# A nanobody interface on the UPF0102 protein EYP82_06260

The binder covers a surface of the UPF0102 protein EYP82_06260, from Aquificota, where a helix lies beside a loop and a strand. Hydrophobic side chains sit there among lysines and acidic residues. The binder is a nanobody that reaches this surface mainly through its CDR2 and CDR3 loops.

Target sequence (possibly one domain of the protein): MNKRKIGIQKENLAVNYLKNKGYKIIKQNFYTKYGEIDIIAKNKDTLVFIEVRSKSYNKFGTPEETINKTKQRKIINTAKIFLKNYNLDFEEIRFDVIAIFEENINHIENAFHLE

Starting nanobody: QVQLQESGGGLVQAGGSLRLTCALSERIASMPSLGWFRQPPGKEREFVASLFLNSFFIHYTDSVKGRFTISRDNAENTLYLQMNSLKTEDTAVYYCAAARRFRLEDPELYDYWGQGTQVTVSS

Predicted complex (target, then binder):
């Protein structure tokens, strides 16, 4: 299975997982010139920006559950464009990671915080 | 109910600076959306700047970009508007506003308002 088909399969798993947890999917694969966000979803009054990835390990052999600063900046800038152009009603935002190995899902809420 | 009170207005010459202060009666951290609006003489209230979730999303009207800075101090329960390089067209009554939900430029969507502070920029 090529990388694009694997990416689509993982994204579908993440979407189904989120729907089963009561999330409403707002947008998938939101692209801008500054970056991209895989899933934008709403859970009650929280708007959640979600990165979907394969589980991976860093060069020290520990699980890679964080998003590097460059990727964080791209996600944040893309989220700002989304907020400027979409009229949504919510109280707070959150940045999550859904890490998938085979069909095993690790949902990391608040994978990074705004500074 | 949440009360907002502006201060720091006054008379200033063009090119000068002023810092507006907005004190909130409730913890400012409970207000994710905070904004500054202004009403120039004989005109409708217009958007100046807004802040969502501290510094995550800061939005300015085009005419003040690079000159004005919105900020907040959680410990002092205070919203600020630093106004630099002031122009005569900045003359207005300035209002702070707050909401518990995401808000941008539309004053009708903000729930809590101050009484206003006069800023007069002379040439």
């Amino acid at each position: 299975m090529n990388k694009r088909k694997i990416g689509i399969q993982k994204e579908n798993l993440a979407v189904n997982y989120l729907k089963n947890k009561g999330y409403k999917i707002i947008k998938q694969n939101f692209y801008t010139k500054y970056g991209e966000i895989d899933i934008i979803a709403k859970n009650k009054d929280t708007l959640v920006f979600i990165e979907v990835r394969s589980k991976s390990y860093n060069k020290f052999g520990t699980p890679e559950e964080t998003i590097n600063k460059t990727k964080q900046r791209k996600i944040i800038n893309t989220a700002k464009i989304f907020l400027k152009n979409y009229n949504l009603d919510f109280e707070e935002i959150r940045f999550d990671v859904i890490a998938i190995f085979e069909e095993n899902i690790n949902h990391i809420e608040n994978a990074f915080h705004l500074e | 109910q949440v009360q907002l009170q502006e201060s720091g207005g006054g008379l200033v010459q063009a090119g000068g600076s002023l810092r507006l202060t907005c004190a909130l009666s409730e913890r400012i951290a409970s207000m994710p959306s905070l904004g500054w609006f202004r009403q120039p003489p004989g005109k409708e209230r217009e958007f100046v700047a807004s802040l969502f979730l501290n510094s995550f999303f800061i939005h300015y009207t085009d005419s003040v970009k690079g000159r004005f800075t919105i900020s907040r101090d959680n410990a002092e329960n205070t919203l600020y508007l630093q106004m630099n390089s002031l122009k005569t067209e900045d003359t207005a009554v300035y209002y702070c506003a707050a909401a518990r939900r995401f808000r941008l430029e539309d004053p009708e969507l903000y729930d809590y308002w101050g009484q206003g502070t006069q800023v007069t920029v002379s040439s």

All structures and binding effects here are computed predictions, and none is measured. Numbering runs sequentially along each chain, without an antibody scheme. Every mutation is in the binder, and each variant is built on and compared with the best design so far.

## CDR1, CDR2 and the target strand

The variant p.Phe52Trp + p.Phe57Glu ranks far worse than the starting design. In CDR2, Phe52 originally rests on target Phe90 and Ile93, and Phe57 on target Lys84. The variant has no reliable pose, so crowding by tryptophan and loss of an aromatic ring to glutamate are only possible explanations.

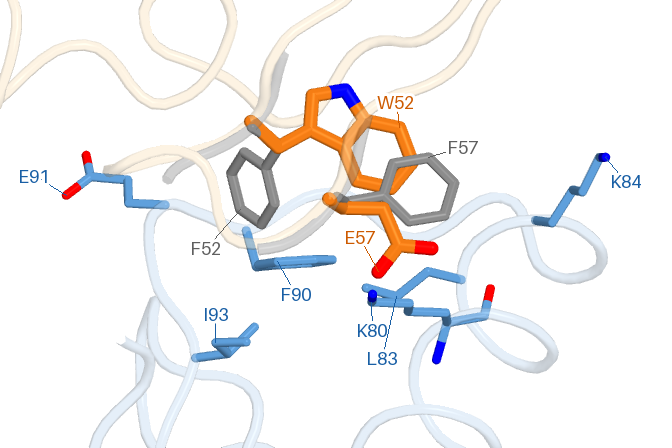
The p.Phe52Trp + p.Phe57Glu variant is laid onto the earlier pose near target Lys84, Phe90 and Ile93, with old side chains gray, new ones orange and target residues blue. The close-ups each come from a single predicted structure, whose polar contacts are dashed; the discussion ignores those that don't recur across predictions.

With p.Pro32Ser + p.Leu53Arg, the design ranks better. CDR1 Pro32 only grazes target Glu91, whereas serine hydrogen-bonds to its backbone. CDR2 position 53 trades packing on target Ile93 and Leu114 for a salt bridge with Glu92, while binder Arg101 loses its contact with Glu91. Polar groups seem to suit this acidic edge, though neither mutation can be credited alone. Both are carried forward.

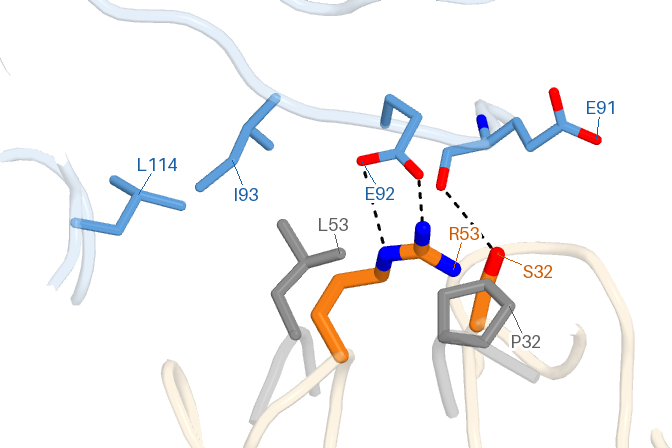
The p.Pro32Ser + p.Leu53Arg mutations are shown with target Glu91, Glu92, Ile93 and Leu114.

The pair p.Arg53Glu + p.Leu104Ile ranks about the same and is not kept. Glu53 puts a like charge beside target Glu92 but hydrogen-bonds to the Ile93 backbone, and binder Arg101 regains its bridge to Glu91. These gains may offset the lost bridge to Glu92. In CDR3, either residue at 104 only brushes target Leu83 and Lys84.

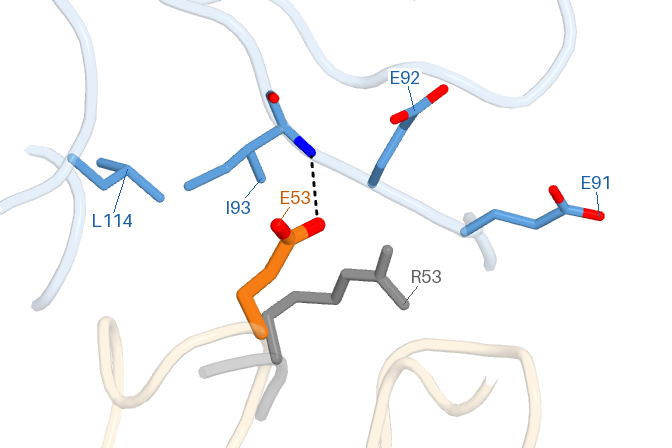
The p.Arg53Glu mutation is shown with target Glu91, Glu92 and Ile93.

## The acidic loops and the hydrophobic patch

On its own, p.Arg101Asn is expected to give a far weaker binder. CDR3 Arg101, although near target Lys42, forms salt bridges with Asp45 and Asp89, hydrogen-bonds to the Asp89 backbone and packs against Asp89 and Phe90. Asparagine makes just a hydrogen bond to the Phe90 backbone, presumably lacking the reach and charge to engage the aspartates.

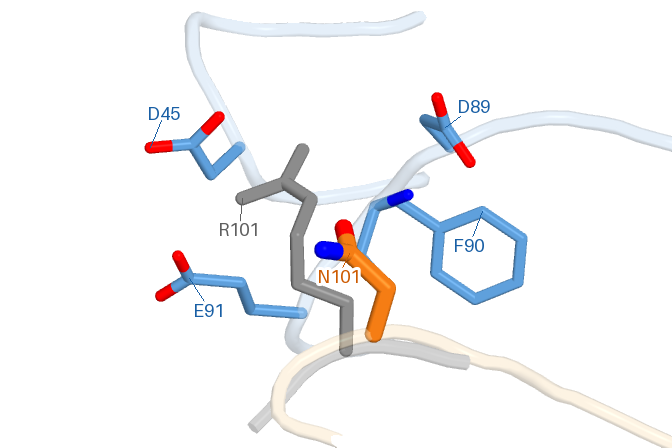
The p.Arg101Asn mutation is shown with target Asp45, Asp89 and Phe90.

The p.Arg53Leu + p.Arg101Leu variant is far inferior by the score and has no dependable pose. Leucines cannot replace the salt bridges to target Glu92, Asp45 and Asp89. Since the starting design binds in the model with Leu53, position 101 is the likelier cause.

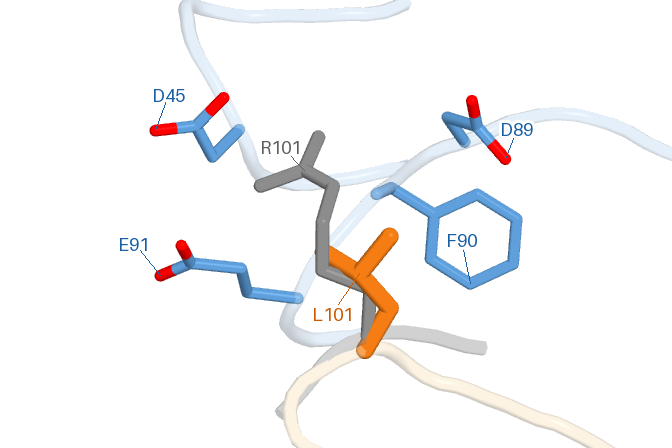
The p.Arg101Leu mutation is shown with target Asp45, Asp89, Phe90 and Glu91.

Combining p.Arg53Tyr + p.Phe56Ile makes binding much less likely, by the model. Tyr53 still lies against target Glu92 but forms no salt bridge. In CDR2, Phe56 spans target Ile76, Lys80, Leu83, Ile93, Phe95 and Leu114, while the smaller isoleucine retains only Ile93 and Leu114. Reduced coverage of this largely hydrophobic patch plausibly contributes.

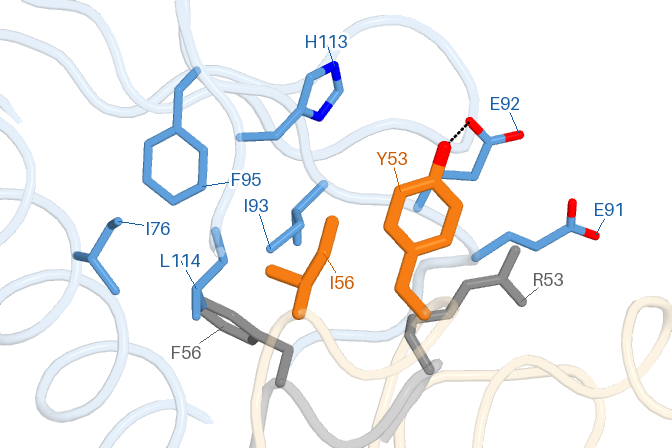
The p.Arg53Tyr + p.Phe56Ile mutations are shown with target Ile76, Glu92, Ile93, Phe95 and Leu114.

Next, p.Arg101Ala + p.Phe102Arg ranks far worse. Before mutation, CDR3 Phe102 packs on target Leu83 and Phe90 and shares a backbone hydrogen bond with Phe90. No trustworthy pose emerges. Moving the positive charge along by one residue apparently does not replace Arg101, and it also removes a ring from a nonpolar site.

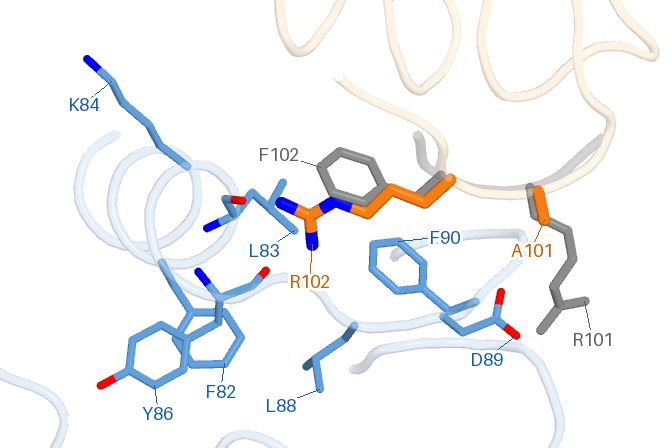
The p.Arg101Ala + p.Phe102Arg variant is laid onto the earlier pose near target Leu83, Asp89 and Phe90.

For p.Phe52Leu + p.Arg101Ser, the prediction is a much weaker binder, with an uncertain pose. Leucine offers less surface to target Phe90 and Ile93, and serine cannot bridge the aspartates. Losing Arg101 could be enough, so this says little about position 52.

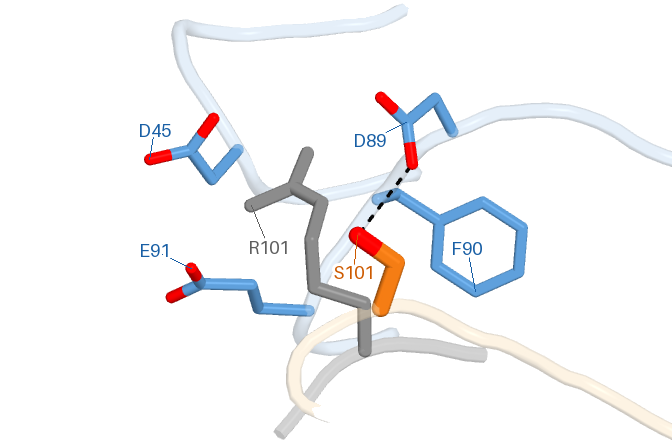
The p.Arg101Ser mutation is shown with target Asp45, Asp89 and Phe90.

The single mutation p.Arg101Trp ranks far worse. Tryptophan packs against target Asp45, Asp89, Phe90 and Glu91 but makes no salt bridges, and binder Phe56 loses touch with Ile76. Bulk appears to be no substitute for charge here.

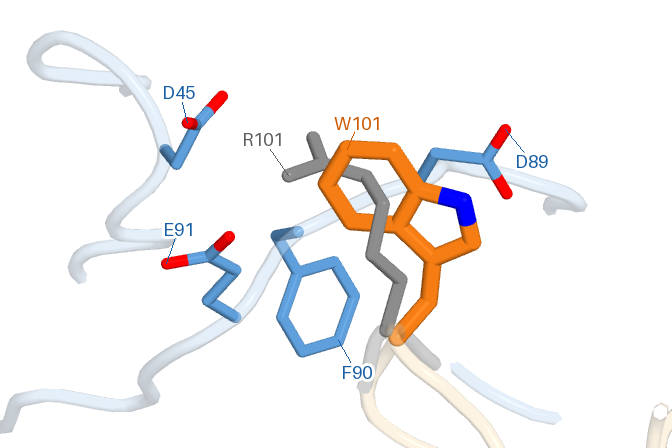
The p.Arg101Trp mutation is shown with target Asp45, Asp89, Phe90 and Glu91.

By the model, p.Arg103Phe + p.Leu104Ile is far less likely to bind, and its pose is unresolved. Phenylalanine removes the salt bridge from CDR3 Arg103 to target Asp89. That loss is the main suspect, because Leu104 has little contact and isoleucine there is tolerated alongside Glu53.

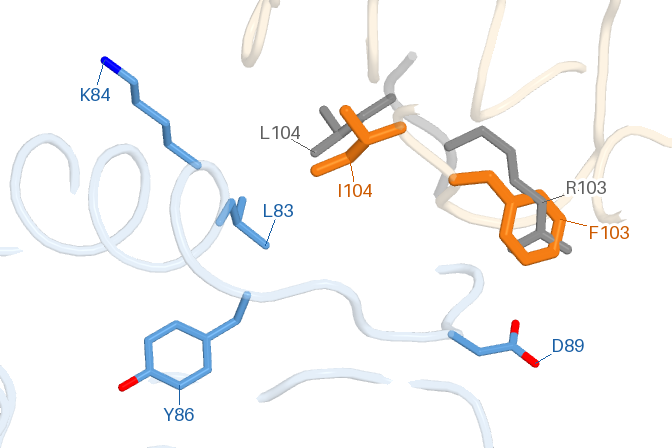
The p.Arg103Phe + p.Leu104Ile mutations are shown with target Leu83, Lys84 and Asp89.

## The helix face and the CDR2 tip

The p.His59Leu + p.Leu104Tyr variant is far inferior by the score. CDR2 position 59 only skims target Lys84 before and after. Tyr104 adds packing and hydrogen bonds to the backbone of target Leu83 and Lys84, and binder Arg53 and Arg101 gain contacts with Glu91, although Phe56 leaves Ile76. The contacts do not readily explain so large a drop.

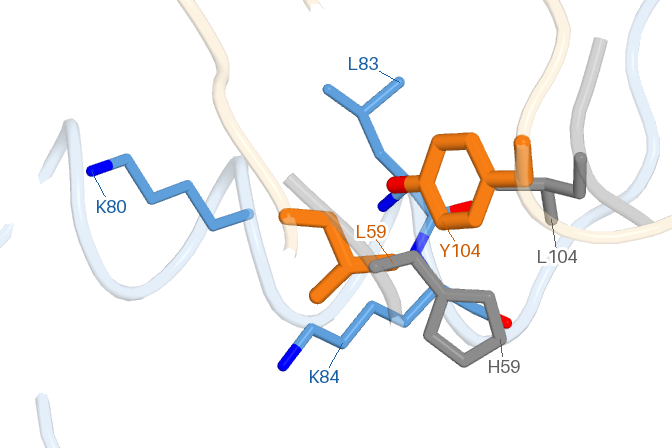
The p.His59Leu + p.Leu104Tyr mutations are shown with target Lys80, Leu83 and Lys84.

With p.Asn54Arg + p.Phe57Tyr, the design ranks worse, and it adopts a different pose. CDR2 Asn54 has no stable contact, whereas arginine lies against target Glu91. Position 57 leaves target Lys80 and Lys84 to pack and hydrogen-bond with His113. This arrangement may be a poor exchange for contact with the helix.

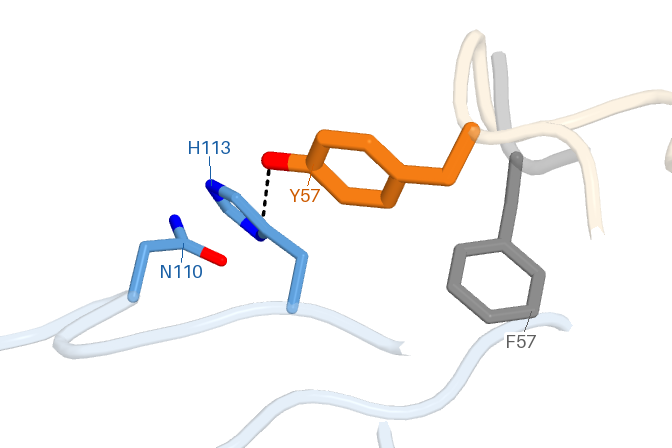
The p.Phe57Tyr mutation is shown with target Asn110 and His113, with the old binder laid onto the new pose.

The mutation p.Asn54Ser gives what is expected to be a stronger binder. Serine itself only grazes target Glu92 and Ile93, but the pose shifts. Binder Arg53 adds a salt bridge to Glu91, Phe56 leaves Ile76 and reaches Asn110 and His113, and Phe52 lifts off Phe90 and Ile93. The benefit is probably indirect, with a smaller residue letting the loop settle differently. Ser54 joins the best design so far.

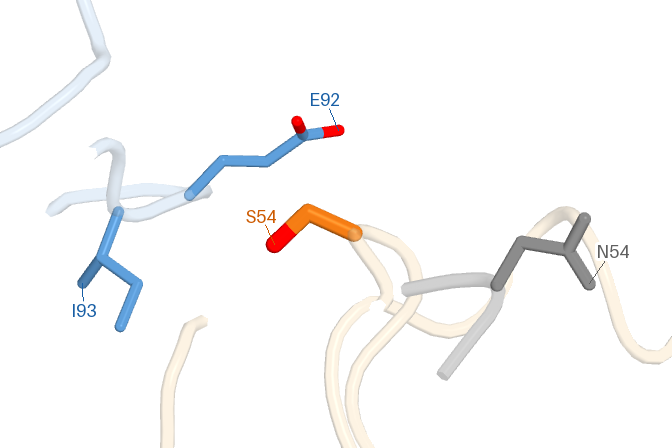
The p.Asn54Ser mutation is shown with target Glu92 and Ile93, with the old binder laid onto the new pose.

## Charged residues along the strand and helix

Against this updated design, p.Arg53Phe + p.Glu105Gln ranks far worse. Phe53 packs on target Glu92 and Ile93 in place of salt bridges to Glu91 and Glu92. In CDR3, Glu105 pairs with target Lys84, while neutral glutamine finds no lasting partner. The pose shifts, and either loss of charge could be responsible.

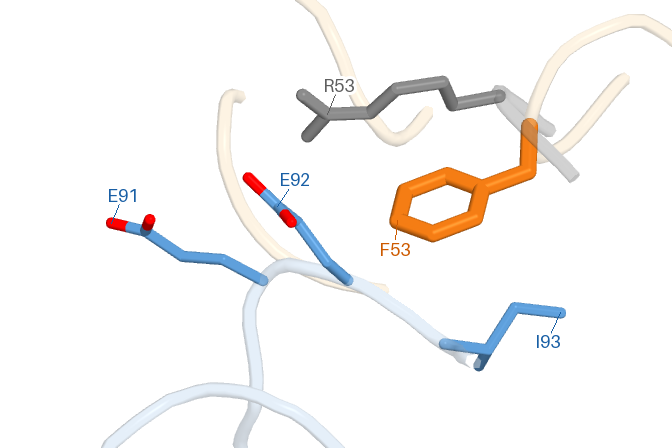
The p.Arg53Phe mutation is shown with target Glu91, Glu92 and Ile93, with the old binder laid onto the new pose.

Alone, p.Glu105Leu is predicted to weaken binding greatly. The bridge to target Lys84 disappears, and leucine makes no persistent contact. The pose shifts, returning binder Phe56 to target Lys80 and separating Arg53 from Glu91. Both replacements at 105 are consistent with a need for negative charge opposite Lys84.

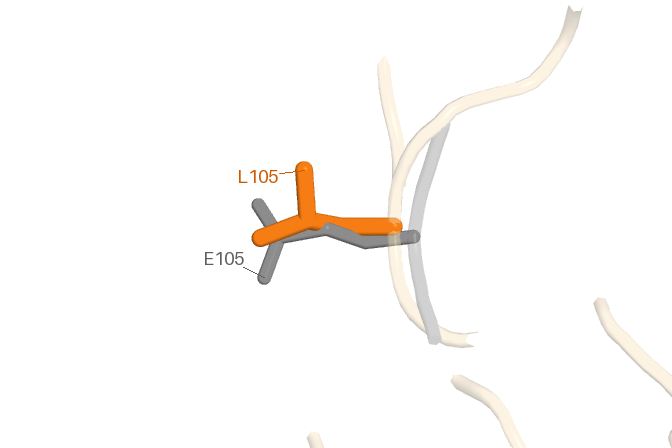
The p.Glu105Leu mutation is shown with the old binder laid onto the new pose, and no target residue is close enough to be drawn.

The p.Arg53His variant ranks far worse. Histidine hydrogen-bonds to target Glu92 and packs on Ile93 and Leu114, but the salt bridges vanish and the pose shifts. Given the earlier tolerance of glutamate, charge alone is an incomplete explanation; a long, flexible polar side chain may fit better than a ring.

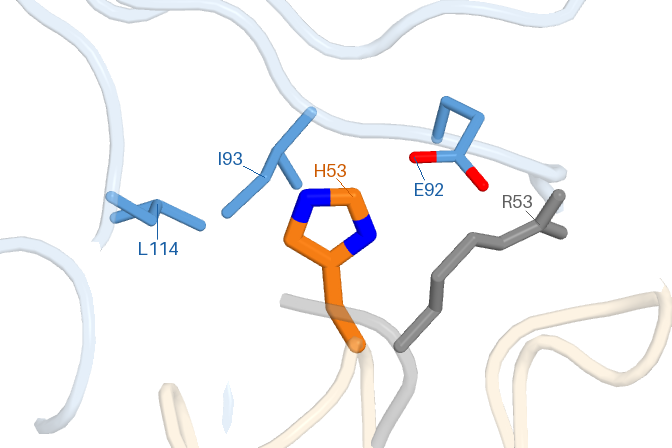
The p.Arg53His mutation is shown with target Glu92, Ile93 and Leu114, with the old binder laid onto the new pose.

The pair p.His59Trp + p.Leu104Ile is superior by the score. Trp59 keeps histidine's packing on target Lys80 without its hydrogen bond, and Ile104 rests on Lys84 as leucine does. In the shifted pose, binder Phe52 regains Phe90 and Ile93, Phe56 returns to Ile76 from Asn110 and His113, and Arg53 loses its bridge to Glu91. A broad ring against the lysine's hydrocarbon stem may favor this seating, but the mutations are not separated. Both are retained.

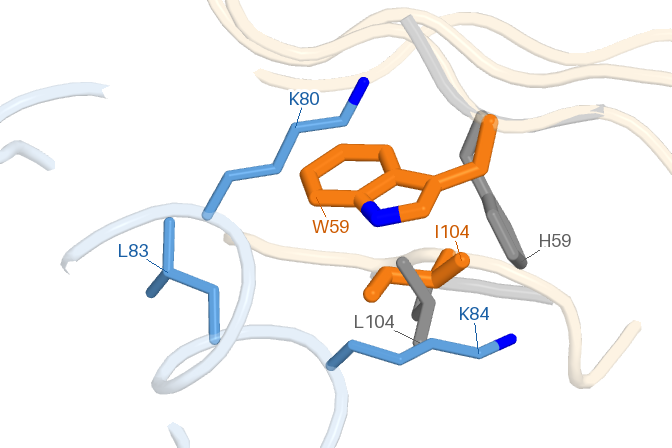
The p.His59Trp + p.Leu104Ile mutations are shown with target Lys80, Leu83 and Lys84, with the old binder laid onto the new pose.

The p.Arg101Ile + p.Phe102Tyr variant is much less likely to bind, by the model. Tyr102 preserves the contacts with target Leu83 and Phe90, but Ile101 merely packs on Asp89. The missing salt bridges probably outweigh new packing of binder Phe57 on Phe95 and Trp59 on Lys84.

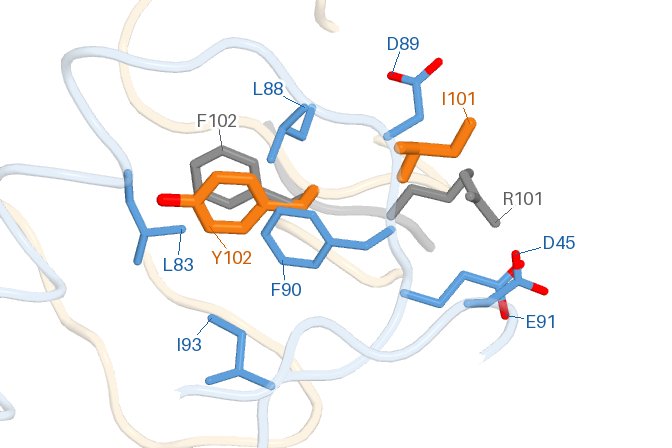
The p.Arg101Ile + p.Phe102Tyr mutations are shown with target Asp45, Leu83, Asp89 and Phe90.

## The complex as a whole

The best design overall carries p.Pro32Ser + p.Leu53Arg + p.Asn54Ser + p.His59Trp + p.Leu104Ile. It ranks far better than the start, and its interface is predicted with confidence.

Final nanobody: QVQLQESGGGLVQAGGSLRLTCALSERIASMSSLGWFRQPPGKEREFVASLFRSSFFIWYTDSVKGRFTISRDNAENTLYLQMNSLKTEDTAVYYCAAARRFRIEDPELYDYWGQGTQVTVSS

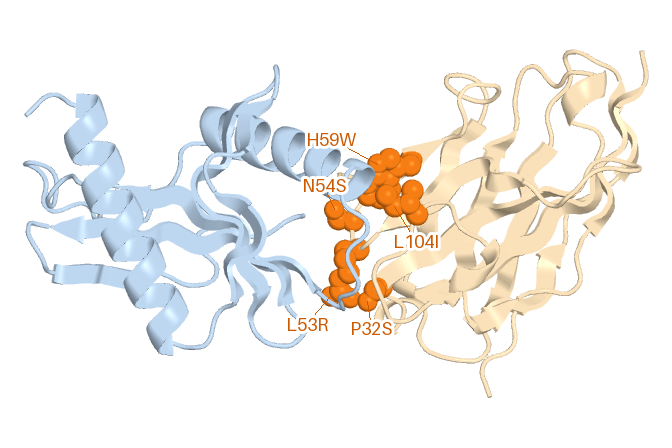
The whole final complex is shown with the target pale blue, the binder pale orange and side chains that differ from the start as orange spheres.

The predictions favor a binder that covers the hydrophobic patch with aromatic rings and matches the charges around it. Binder Phe52, Phe56, Phe57 and Phe102 together cover target Ile76, Ala79, Leu83, Phe90, Ile93 and Leu114, although none is mutated alone. Trp59 and Ile104 supply nonpolar packing on the helix lysines. The clearest charge preferences are arginine at 101, facing target Asp45 and Asp89, and glutamate at 105, facing Lys84. Arg103 probably helps at Asp89.

Along the strand, the model favors small polar serines at 32 and 54 and a long polar residue at 53, even though Arg53 is not among the final pose's main contacts. It disfavors neutral replacements at 101 and 105, and variants with a ring at 53 or a smaller residue at 56. Added contacts alone, as with Tyr104, do not ensure stronger predicted binding.